# Nanobody design against a Nitrososphaerota cyclic nucleotide-binding domain-containing protein

Target sequence: MGEIGEVMHLARSGRLIVKLSSEARPGEILVDASGKRVGKIAELIGPVKAPYASVIPMTDRTAKLVGAKVFSAGMAKPARRQRR

Starting nanobody, numbered sequentially along the chain: QVQLQESGGGSVQAGGSLRLSCVASGSNLDVKSMDWYRQAPGKQRELVAGIMYDGDTIYGDFVKGRFTISRDNAKNTVYLQMDSLKPEDTAVYYCAAVIRGARLVFQYYWGHGTQVTVSS

Folding the sequences together gives this model.
Amino acid sequence: MGEIGEVMHLARSGRLIVKLSSEARPGEILVDASGKRVGKIAELIGPVKAPYASVIPMTDRTAKLVGAKVFSAGMAKPARRQRR
Amino acid sequence: QVQLQESGGGSVQAGGSLRLSCVASGSNLDVKSMDWYRQAPGKQRELVAGIMYDGDTIYGDFVKGRFTISRDNAKNTVYLQMDSLKPEDTAVYYCAAVIRGARLVFQYYWGHGTQVTVSS
Repeated sequence: MGEIGEVMHLARSGRLIVKLSSEARPGEILVDASGKRVGKIAELIGPVKAPYASVIPMTDRTAKLVGAKVFSAGMAKPARRQRR
Repeated sequence: QVQLQESGGGSVQAGGSLRLSCVASGSNLDVKSMDWYRQAPGKQRELVAGIMYDGDTIYGDFVKGRFTISRDNAKNTVYLQMDSLKPEDTAVYYCAAVIRGARLVFQYYWGHGTQVTVSS
């Protein structure tokens, strides 16, 4: 919940590399402060004391994300179905 | 509680068109984005199109030129106009939404899905 890191750079693979400041899990959906989609965490990388996330982008505007704070929207949850 | 209801799926012949709709509803909704994903049997779910509250859009590479996403903010509804459909577009199409609960608190929801079948 809240800020979980900052986008450091765009890797050659097209992944966003996020320096983590809070615990995060593969599969979490990341957004910026306005709620605009950033991407989905694919894997955690780096040393235990300085973890990073490799993030599959969910936006075409990846270059503008370098330096952006990112926030977790959690794991995707099923919405409630409309009552029949 | 957040509800997402997809509609507009069905069967069409190749070259045909369909229009999908997704309505987000619930108490005190602040919908930041709405997206369409699709999943064919044996494949991973993939982004089809997405639209932000400010009108900014994104499309999957396979979609450019054939599908158009749009929205009606007053109704919290997103539309996906699908033209020039191909058999490869056969999949379950899912609506997804980012909802803001409080300042800097977000949740990502996934709809039930609607089937699209394109015959050759």

Every structure and binding outcome here was computed, not measured.

## Candidate 1: p.Ile58Phe and p.Tyr108Gln

Predicted affinity fell sharply from that of the starting nanobody, which remained the parent. Binder Ile58, in CDR2, had rested against target Thr59 and Asp60. Tyr108, in CDR3, had touched target Ile29 and Ala76 and paired its backbone with Ala73 and Lys77. The candidate could not be placed reliably, leaving the cause unresolved.

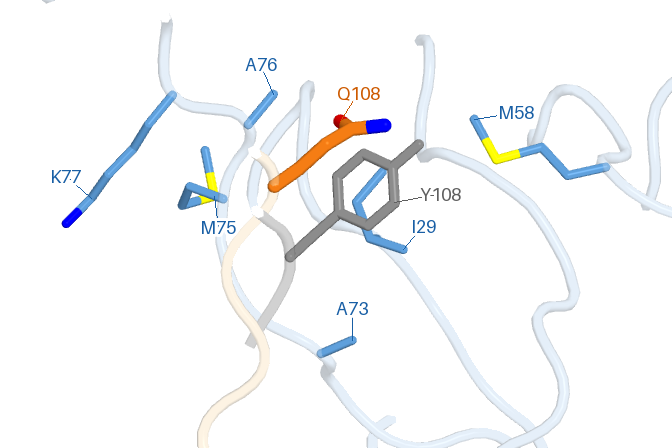
The p.Tyr108Gln site near target Ile29, Ala73, Ala76 and Lys77, with the old side chain gray, the new one orange and target residues blue. Throughout, dashed lines are the polar contacts of just the one model drawn; the discussion ignores those that don't recur across predictions.

## Candidate 2: p.Met52Asp, p.Asp56Glu and p.Tyr108Gln

Predicted binding was much stronger, and this became the parent. In CDR2, Met52 had merely leaned on target Lys36, whereas Asp52 formed salt bridges with both Lys36 and Arg37. The longer Glu56 kept the bridge to Lys36 and added hydrogen bonds to target Thr59 and the Asp60 backbone, despite approaching Asp60's like charge. Gln108 lost target Ile29 but preserved the backbone pairing. Better charge complementarity plausibly drove the gain, although no mutation was isolated.

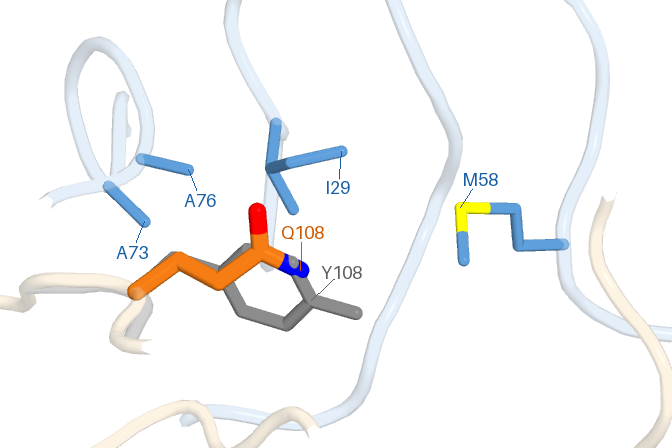
The p.Tyr108Gln site with target Ile29, Ala73 and Ala76.

## Candidate 3: p.Gln107Ile, p.Gln108Trp and p.Tyr109Met

These CDR3 mutations were predicted to be damaging. Gln107 had hydrogen-bonded to the backbone of target Ala73 and Met75, which isoleucine's side chain cannot do, and Met109 lost tyrosine's contact with target Lys77. Trp108 spread onto target Ile29 and Met75, apparently without compensating.

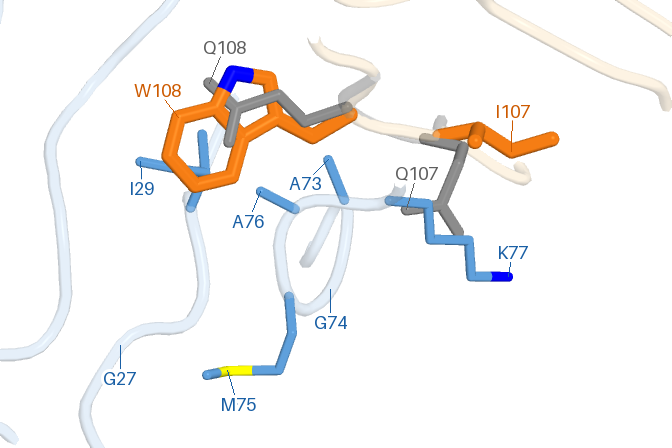
Mutations p.Gln108Trp and p.Gln107Ile near target Ile29, Ala73, Met75 and Lys77.

## Candidate 4: p.Ile51Leu, p.Asp54Ser and p.Tyr109Asp

Predicted affinity fell. In CDR2, Asp54 had bridged to target Lys36 and Arg61, but neutral serine offered only a hydrogen bond to Lys36. Leu51 gave up a marginal contact with target Arg37, and binder Asp52 lost its bridge there. Asp109 let go of target Lys77 and Ala79. Reduced charge pairing probably contributed.

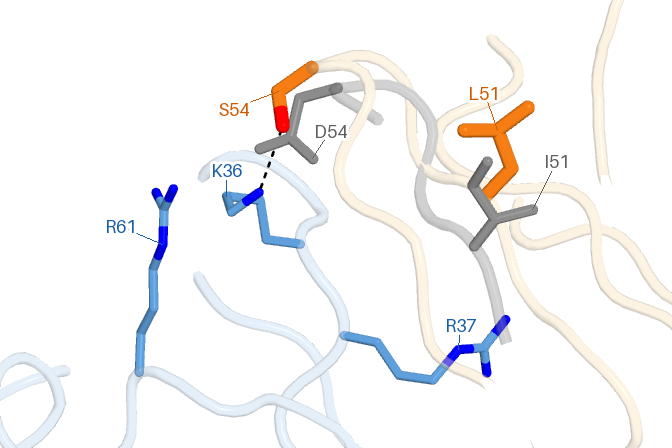
Mutations p.Asp54Ser and p.Ile51Leu with target Lys36, Arg37 and Arg61.

## Candidate 5: p.Asp52Glu, p.Thr57Leu and p.Leu104Ile

Binding was predicted to be weaker. Glu52 kept the negative charge and hydrogen-bonded to the backbone of target Arg37, yet lost both salt bridges, suggesting that side-chain length mattered. In CDR3, Ile104 abandoned leucine's contacts with target Ala33 and Phe71. CDR2 position 57 only grazed target Asp60 with either residue.

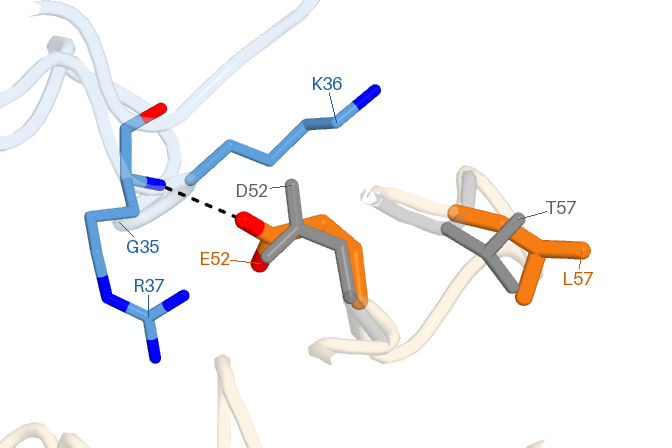
Mutations p.Asp52Glu and p.Thr57Leu, with target Gly35, Lys36 and Arg37.

## Candidate 6: p.Tyr53Leu and p.Thr57Ser

This CDR2 pair lowered predicted affinity. Tyr53 had hydrogen-bonded to target Ser34 and lain against Ser34 and Lys36. Leucine, lacking both ring and hydroxyl, held neither, and binder Asp52 lost its bridge to Lys36. Position 57 stayed peripheral, making the tyrosine's removal the likelier cause.

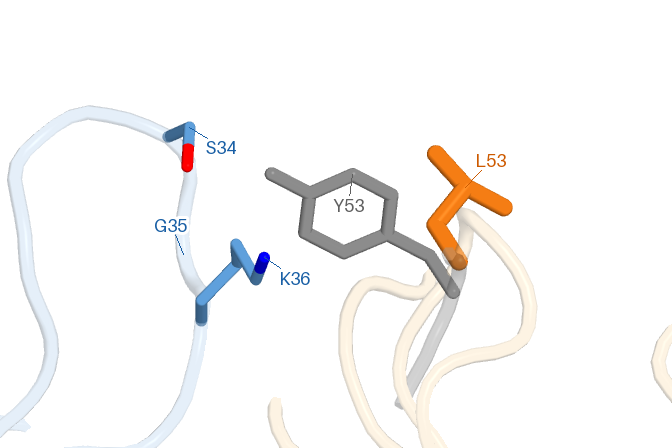
The p.Tyr53Leu site beside target Ser34, Gly35 and Lys36.

## Candidate 7: p.Asp52Pro and p.Glu56Gln

The combination was predicted to be severely damaging, and no dependable complex emerged. It removed two carboxylates that had paired with target Lys36, one also with Arg37. Proline might additionally have distorted CDR2, but neither explanation could be checked structurally.

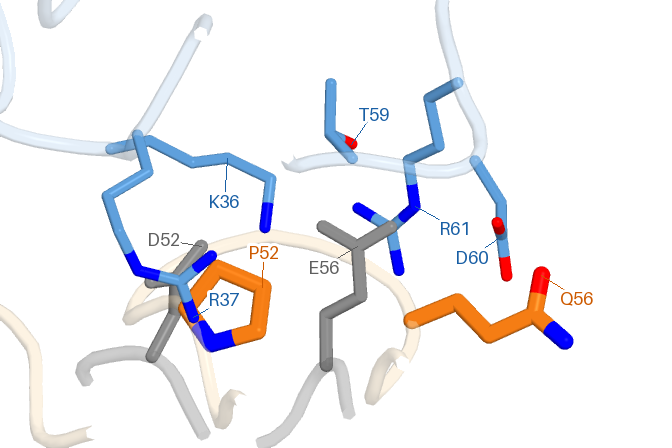
Mutations p.Glu56Gln and p.Asp52Pro overlaid on the parent's pose, near target Lys36, Arg37 and Thr59.

## Candidate 8: p.Met34Phe and p.Ile58Phe

These mutations were predicted to be advantageous and were carried forward in a new parent. Ile58 had touched target Arg37 and Met58, while the broader phenylalanine covered Met58, Thr59 and Asp60. CDR1 position 34 made no lasting target contact either way, though an indirect contribution remained possible. Phe58 had also appeared in candidate 1, so its value may depend on the accompanying residues.

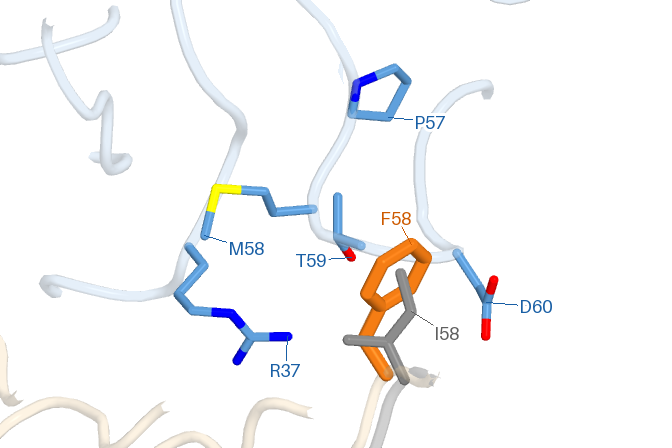
The p.Ile58Phe site with target Arg37, Met58, Thr59 and Asp60.

## Candidate 9: p.Lys32Gly, p.Asp52Glu and p.Phe58Ile

Predicted affinity dropped steeply. Glycine removed CDR1 Lys32's contact with target Gly35, Glu52 again failed to bridge to target Arg37, and Ile58 retained only Thr59 from the ring's footprint. Binder Glu56 also lost its hydrogen bond to Thr59. Several losses probably added up.

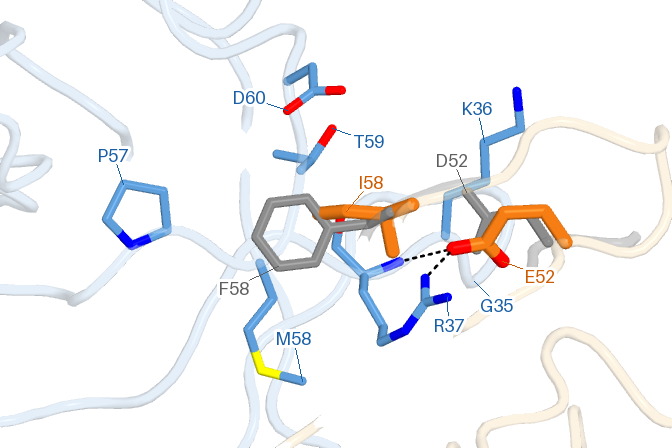
Mutations p.Phe58Ile and p.Asp52Glu near target Lys36, Arg37, Met58 and Thr59.

## Candidate 10: p.Asp54Glu and p.Val98Asn

Predicted binding was far weaker. Asp54 had paired with target Lys36, and CDR3 Val98 had sat against target Ala73. Polar asparagine might suit that nonpolar contact poorly, but without a trustworthy pose the blame could not be assigned.

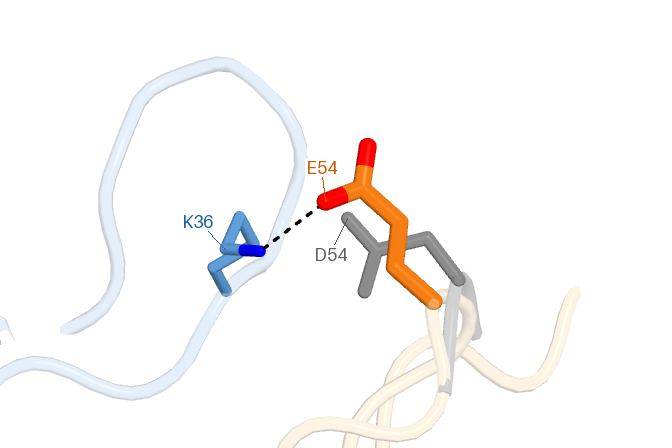
The p.Asp54Glu site and target Lys36.

## Candidate 11: p.Ser33Arg, p.Ile51Asp and p.Asp52Gly

Here predicted affinity fell drastically, with no reliable binding arrangement. CDR1 Ser33 had touched target Arg37, Ile51 had brushed it, and Asp52 had formed a salt bridge with it. Introducing a positive charge nearby while deleting that bridge was plausibly unfavorable, and an acid at position 51 evidently did not rescue the combination.

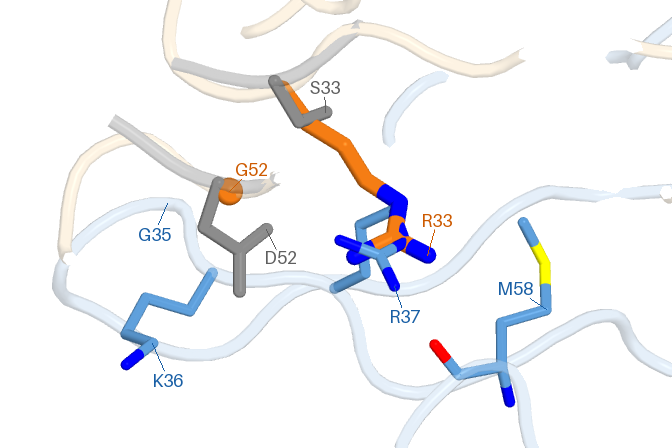
Mutations p.Ser33Arg and p.Asp52Gly superimposed on the parent's pose, near target Lys36 and Arg37.

## Candidate 12: p.Tyr53Gly, p.Phe58Ile and p.Leu104Tyr

This set was predicted to be highly damaging. Gly53 lost all of tyrosine's contacts with target Ser34 and Lys36, and Ile58 no longer reached target Asp60. Tyr104 added target Ala33 to the existing Phe71 contact, seemingly too little to offset losing two CDR2 rings.

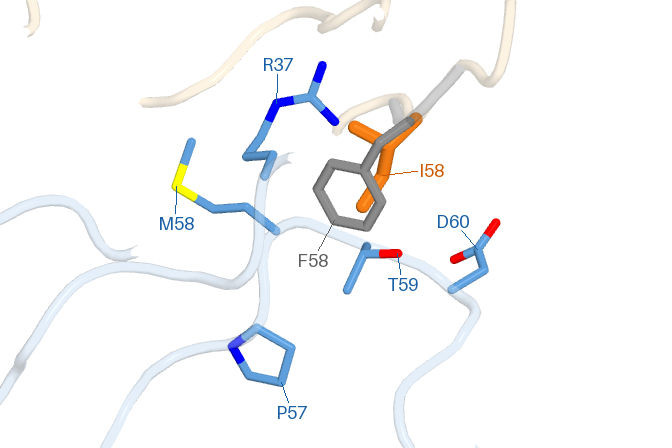
The p.Phe58Ile site against target Met58, Thr59 and Asp60.

## Candidate 13: p.Lys32Thr, p.Val98Met and p.Tyr109His

Predicted binding weakened. Thr32 added a hydrogen bond to the backbone of target Gly35, Met98 reached beyond target Ala73 to Ile29 and Val31, and His109 touched target Ala76 where tyrosine had no stable contact. These gains did not explain the result. Binder Gln108, however, lost its backbone pairing with Ala73, and framework Trp110 left target Pro78, which may have mattered more.

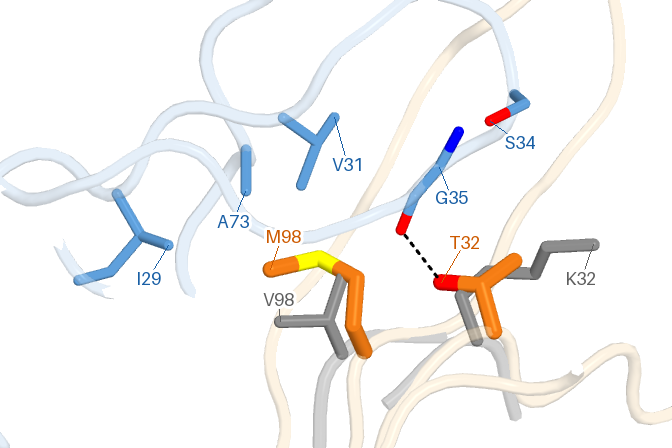
Mutations p.Val98Met and p.Lys32Thr with target Ile29, Val31, Gly35 and Ala73.

## Candidate 14: p.Asp54Glu, p.Glu56Ser and p.Leu104Ser

A large fall in predicted affinity followed. Glu54 preserved the bridge to target Lys36, so the serines were the stronger suspects. Ser56 lost bridges to target Lys36 and Arg61 and the hydrogen bond to Thr59, while Ser104 lost target Phe71. Binder Asp52 also lost its bonds to Arg37.

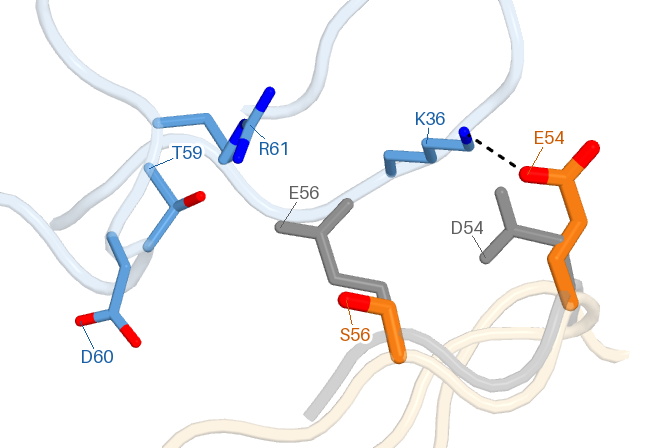
Mutations p.Glu56Ser and p.Asp54Glu near target Lys36, Thr59 and Arg61.

## Candidate 15: p.Lys32Asn, p.Gly50Trp and p.Val98Leu

Binding was predicted to be much weaker. Asn32 hydrogen-bonded to the backbone of target Gly35, and Leu98 kept target Ala73. In CDR2, Gly50 had scarcely met target Arg37, whereas tryptophan pressed against Arg37 and Met58. The binder shifted, breaking the bonds from its Asp52 to Arg37 and its Tyr53 to Ser34. The bulky indole probably displaced it.

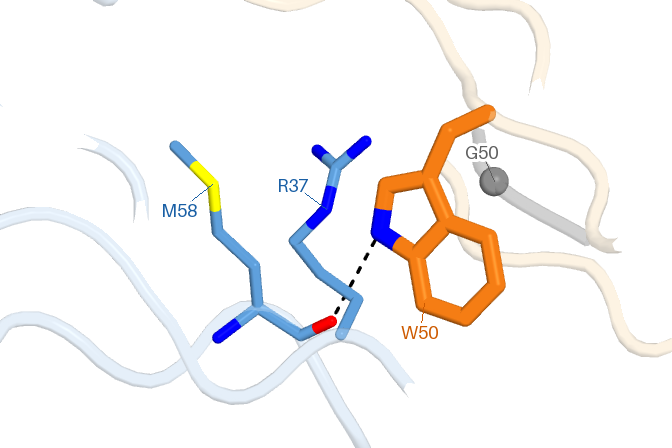
The p.Gly50Trp site with target Arg37 and Met58.

## Candidate 16: p.Phe58Ile and p.Gln107Val

Predicted affinity declined. Ile58 touched target Arg37 and Met58 but relinquished Thr59 and Asp60. In this parent, Gln107 only skimmed the target around Ala73, as did valine, pointing to the missing ring as the likelier cause.

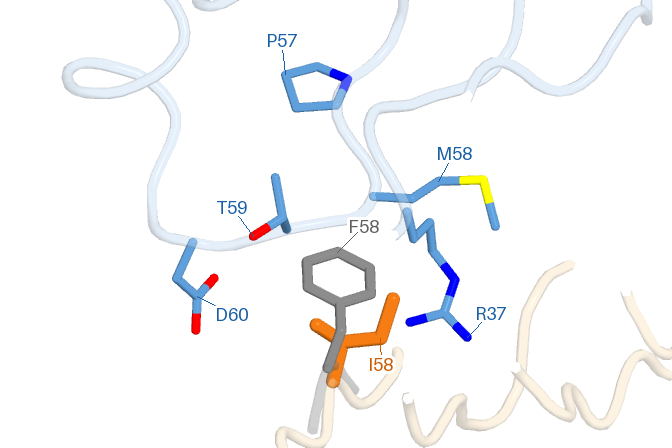
The p.Phe58Ile site near target Arg37, Met58, Thr59 and Asp60.

## Candidate 17: p.Val31Ile, p.Gly101Leu and p.Gln108Ile

Predicted affinity rose, and all three mutations were kept. Ile108 preserved the backbone pairing with target Ala73 and exchanged contact with Ala76 for Ala73 and Gly74, a small nonpolar surface suited to isoleucine. Neither CDR1 position 31 nor CDR3 position 101 engaged the target steadily, before or after, although they might have influenced loop shape. Binder Leu104 and Phe106 gained target Ala33 and Ser34, respectively, while Asp52 lost its hydrogen bond to the Arg37 backbone.

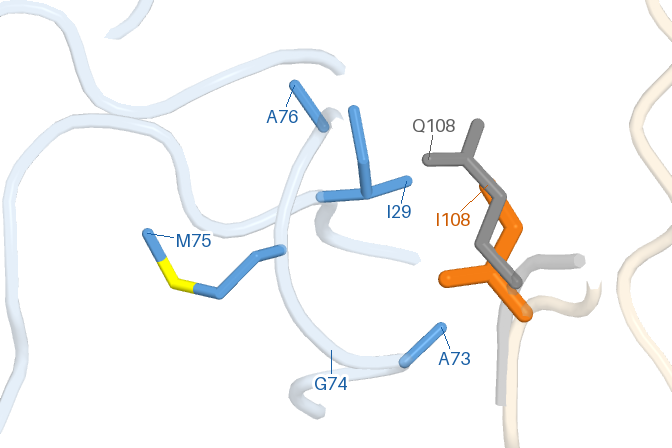
The p.Gln108Ile site with target Ala73, Gly74 and Ala76.

## The final design

Candidate 17 was the best overall, with a confidently modelled interface and much stronger predicted binding than the start. It carried p.Val31Ile, p.Met34Phe, p.Met52Asp, p.Asp56Glu, p.Ile58Phe, p.Gly101Leu and p.Tyr108Ile.

Final sequence: QVQLQESGGGSVQAGGSLRLSCVASGSNLDIKSFDWYRQAPGKQRELVAGIDYDGETFYGDFVKGRFTISRDNAKNTVYLQMDSLKPEDTAVYYCAAVIRLARLVFQIYWGHGTQVTVSS

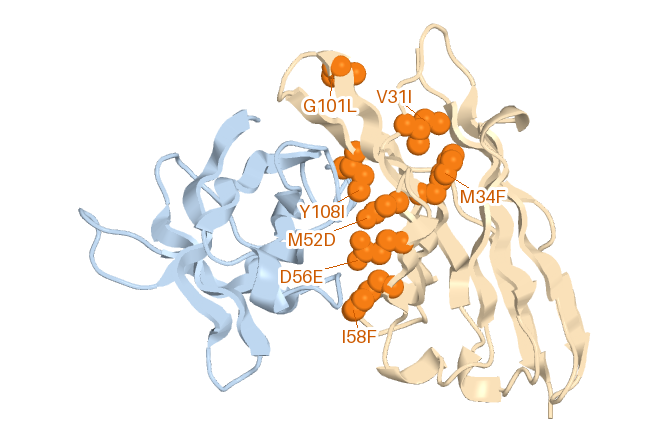
The final complex, with the target pale blue, the binder pale orange and side chains differing from the start as orange spheres.

## What this target wants from a binder

The predictions favored acids around target Lys36 and Arg37. Binder Asp35 and Asp52 paired with Arg37, and Asp54 and Glu56 with Lys36. Reach appeared to matter, with aspartate preferred at 52 and glutamate at 56 extending to target Thr59. Aromatic residues flanked these charges: Tyr53 against target Ser34 and Lys36, and Phe58 across target Met58 to Asp60.

In CDR3, the models favored hydrophobic side chains, with Val98, Leu104, Phe106 and Ile108 together covering target Val31, Ala33, Phe71, Ala73 and Gly74. Position 108 also paired its backbone with Ala73, and framework Trp110 lay along target Ala76 to Pro78.

Because mutations always came in groups, these preferences remained inferences. The predictions argued against neutralizing the CDR2 acids, removing the rings at 53 and 58, placing bulk at 50, or adding contacts at the expense of established salt bridges and backbone pairing.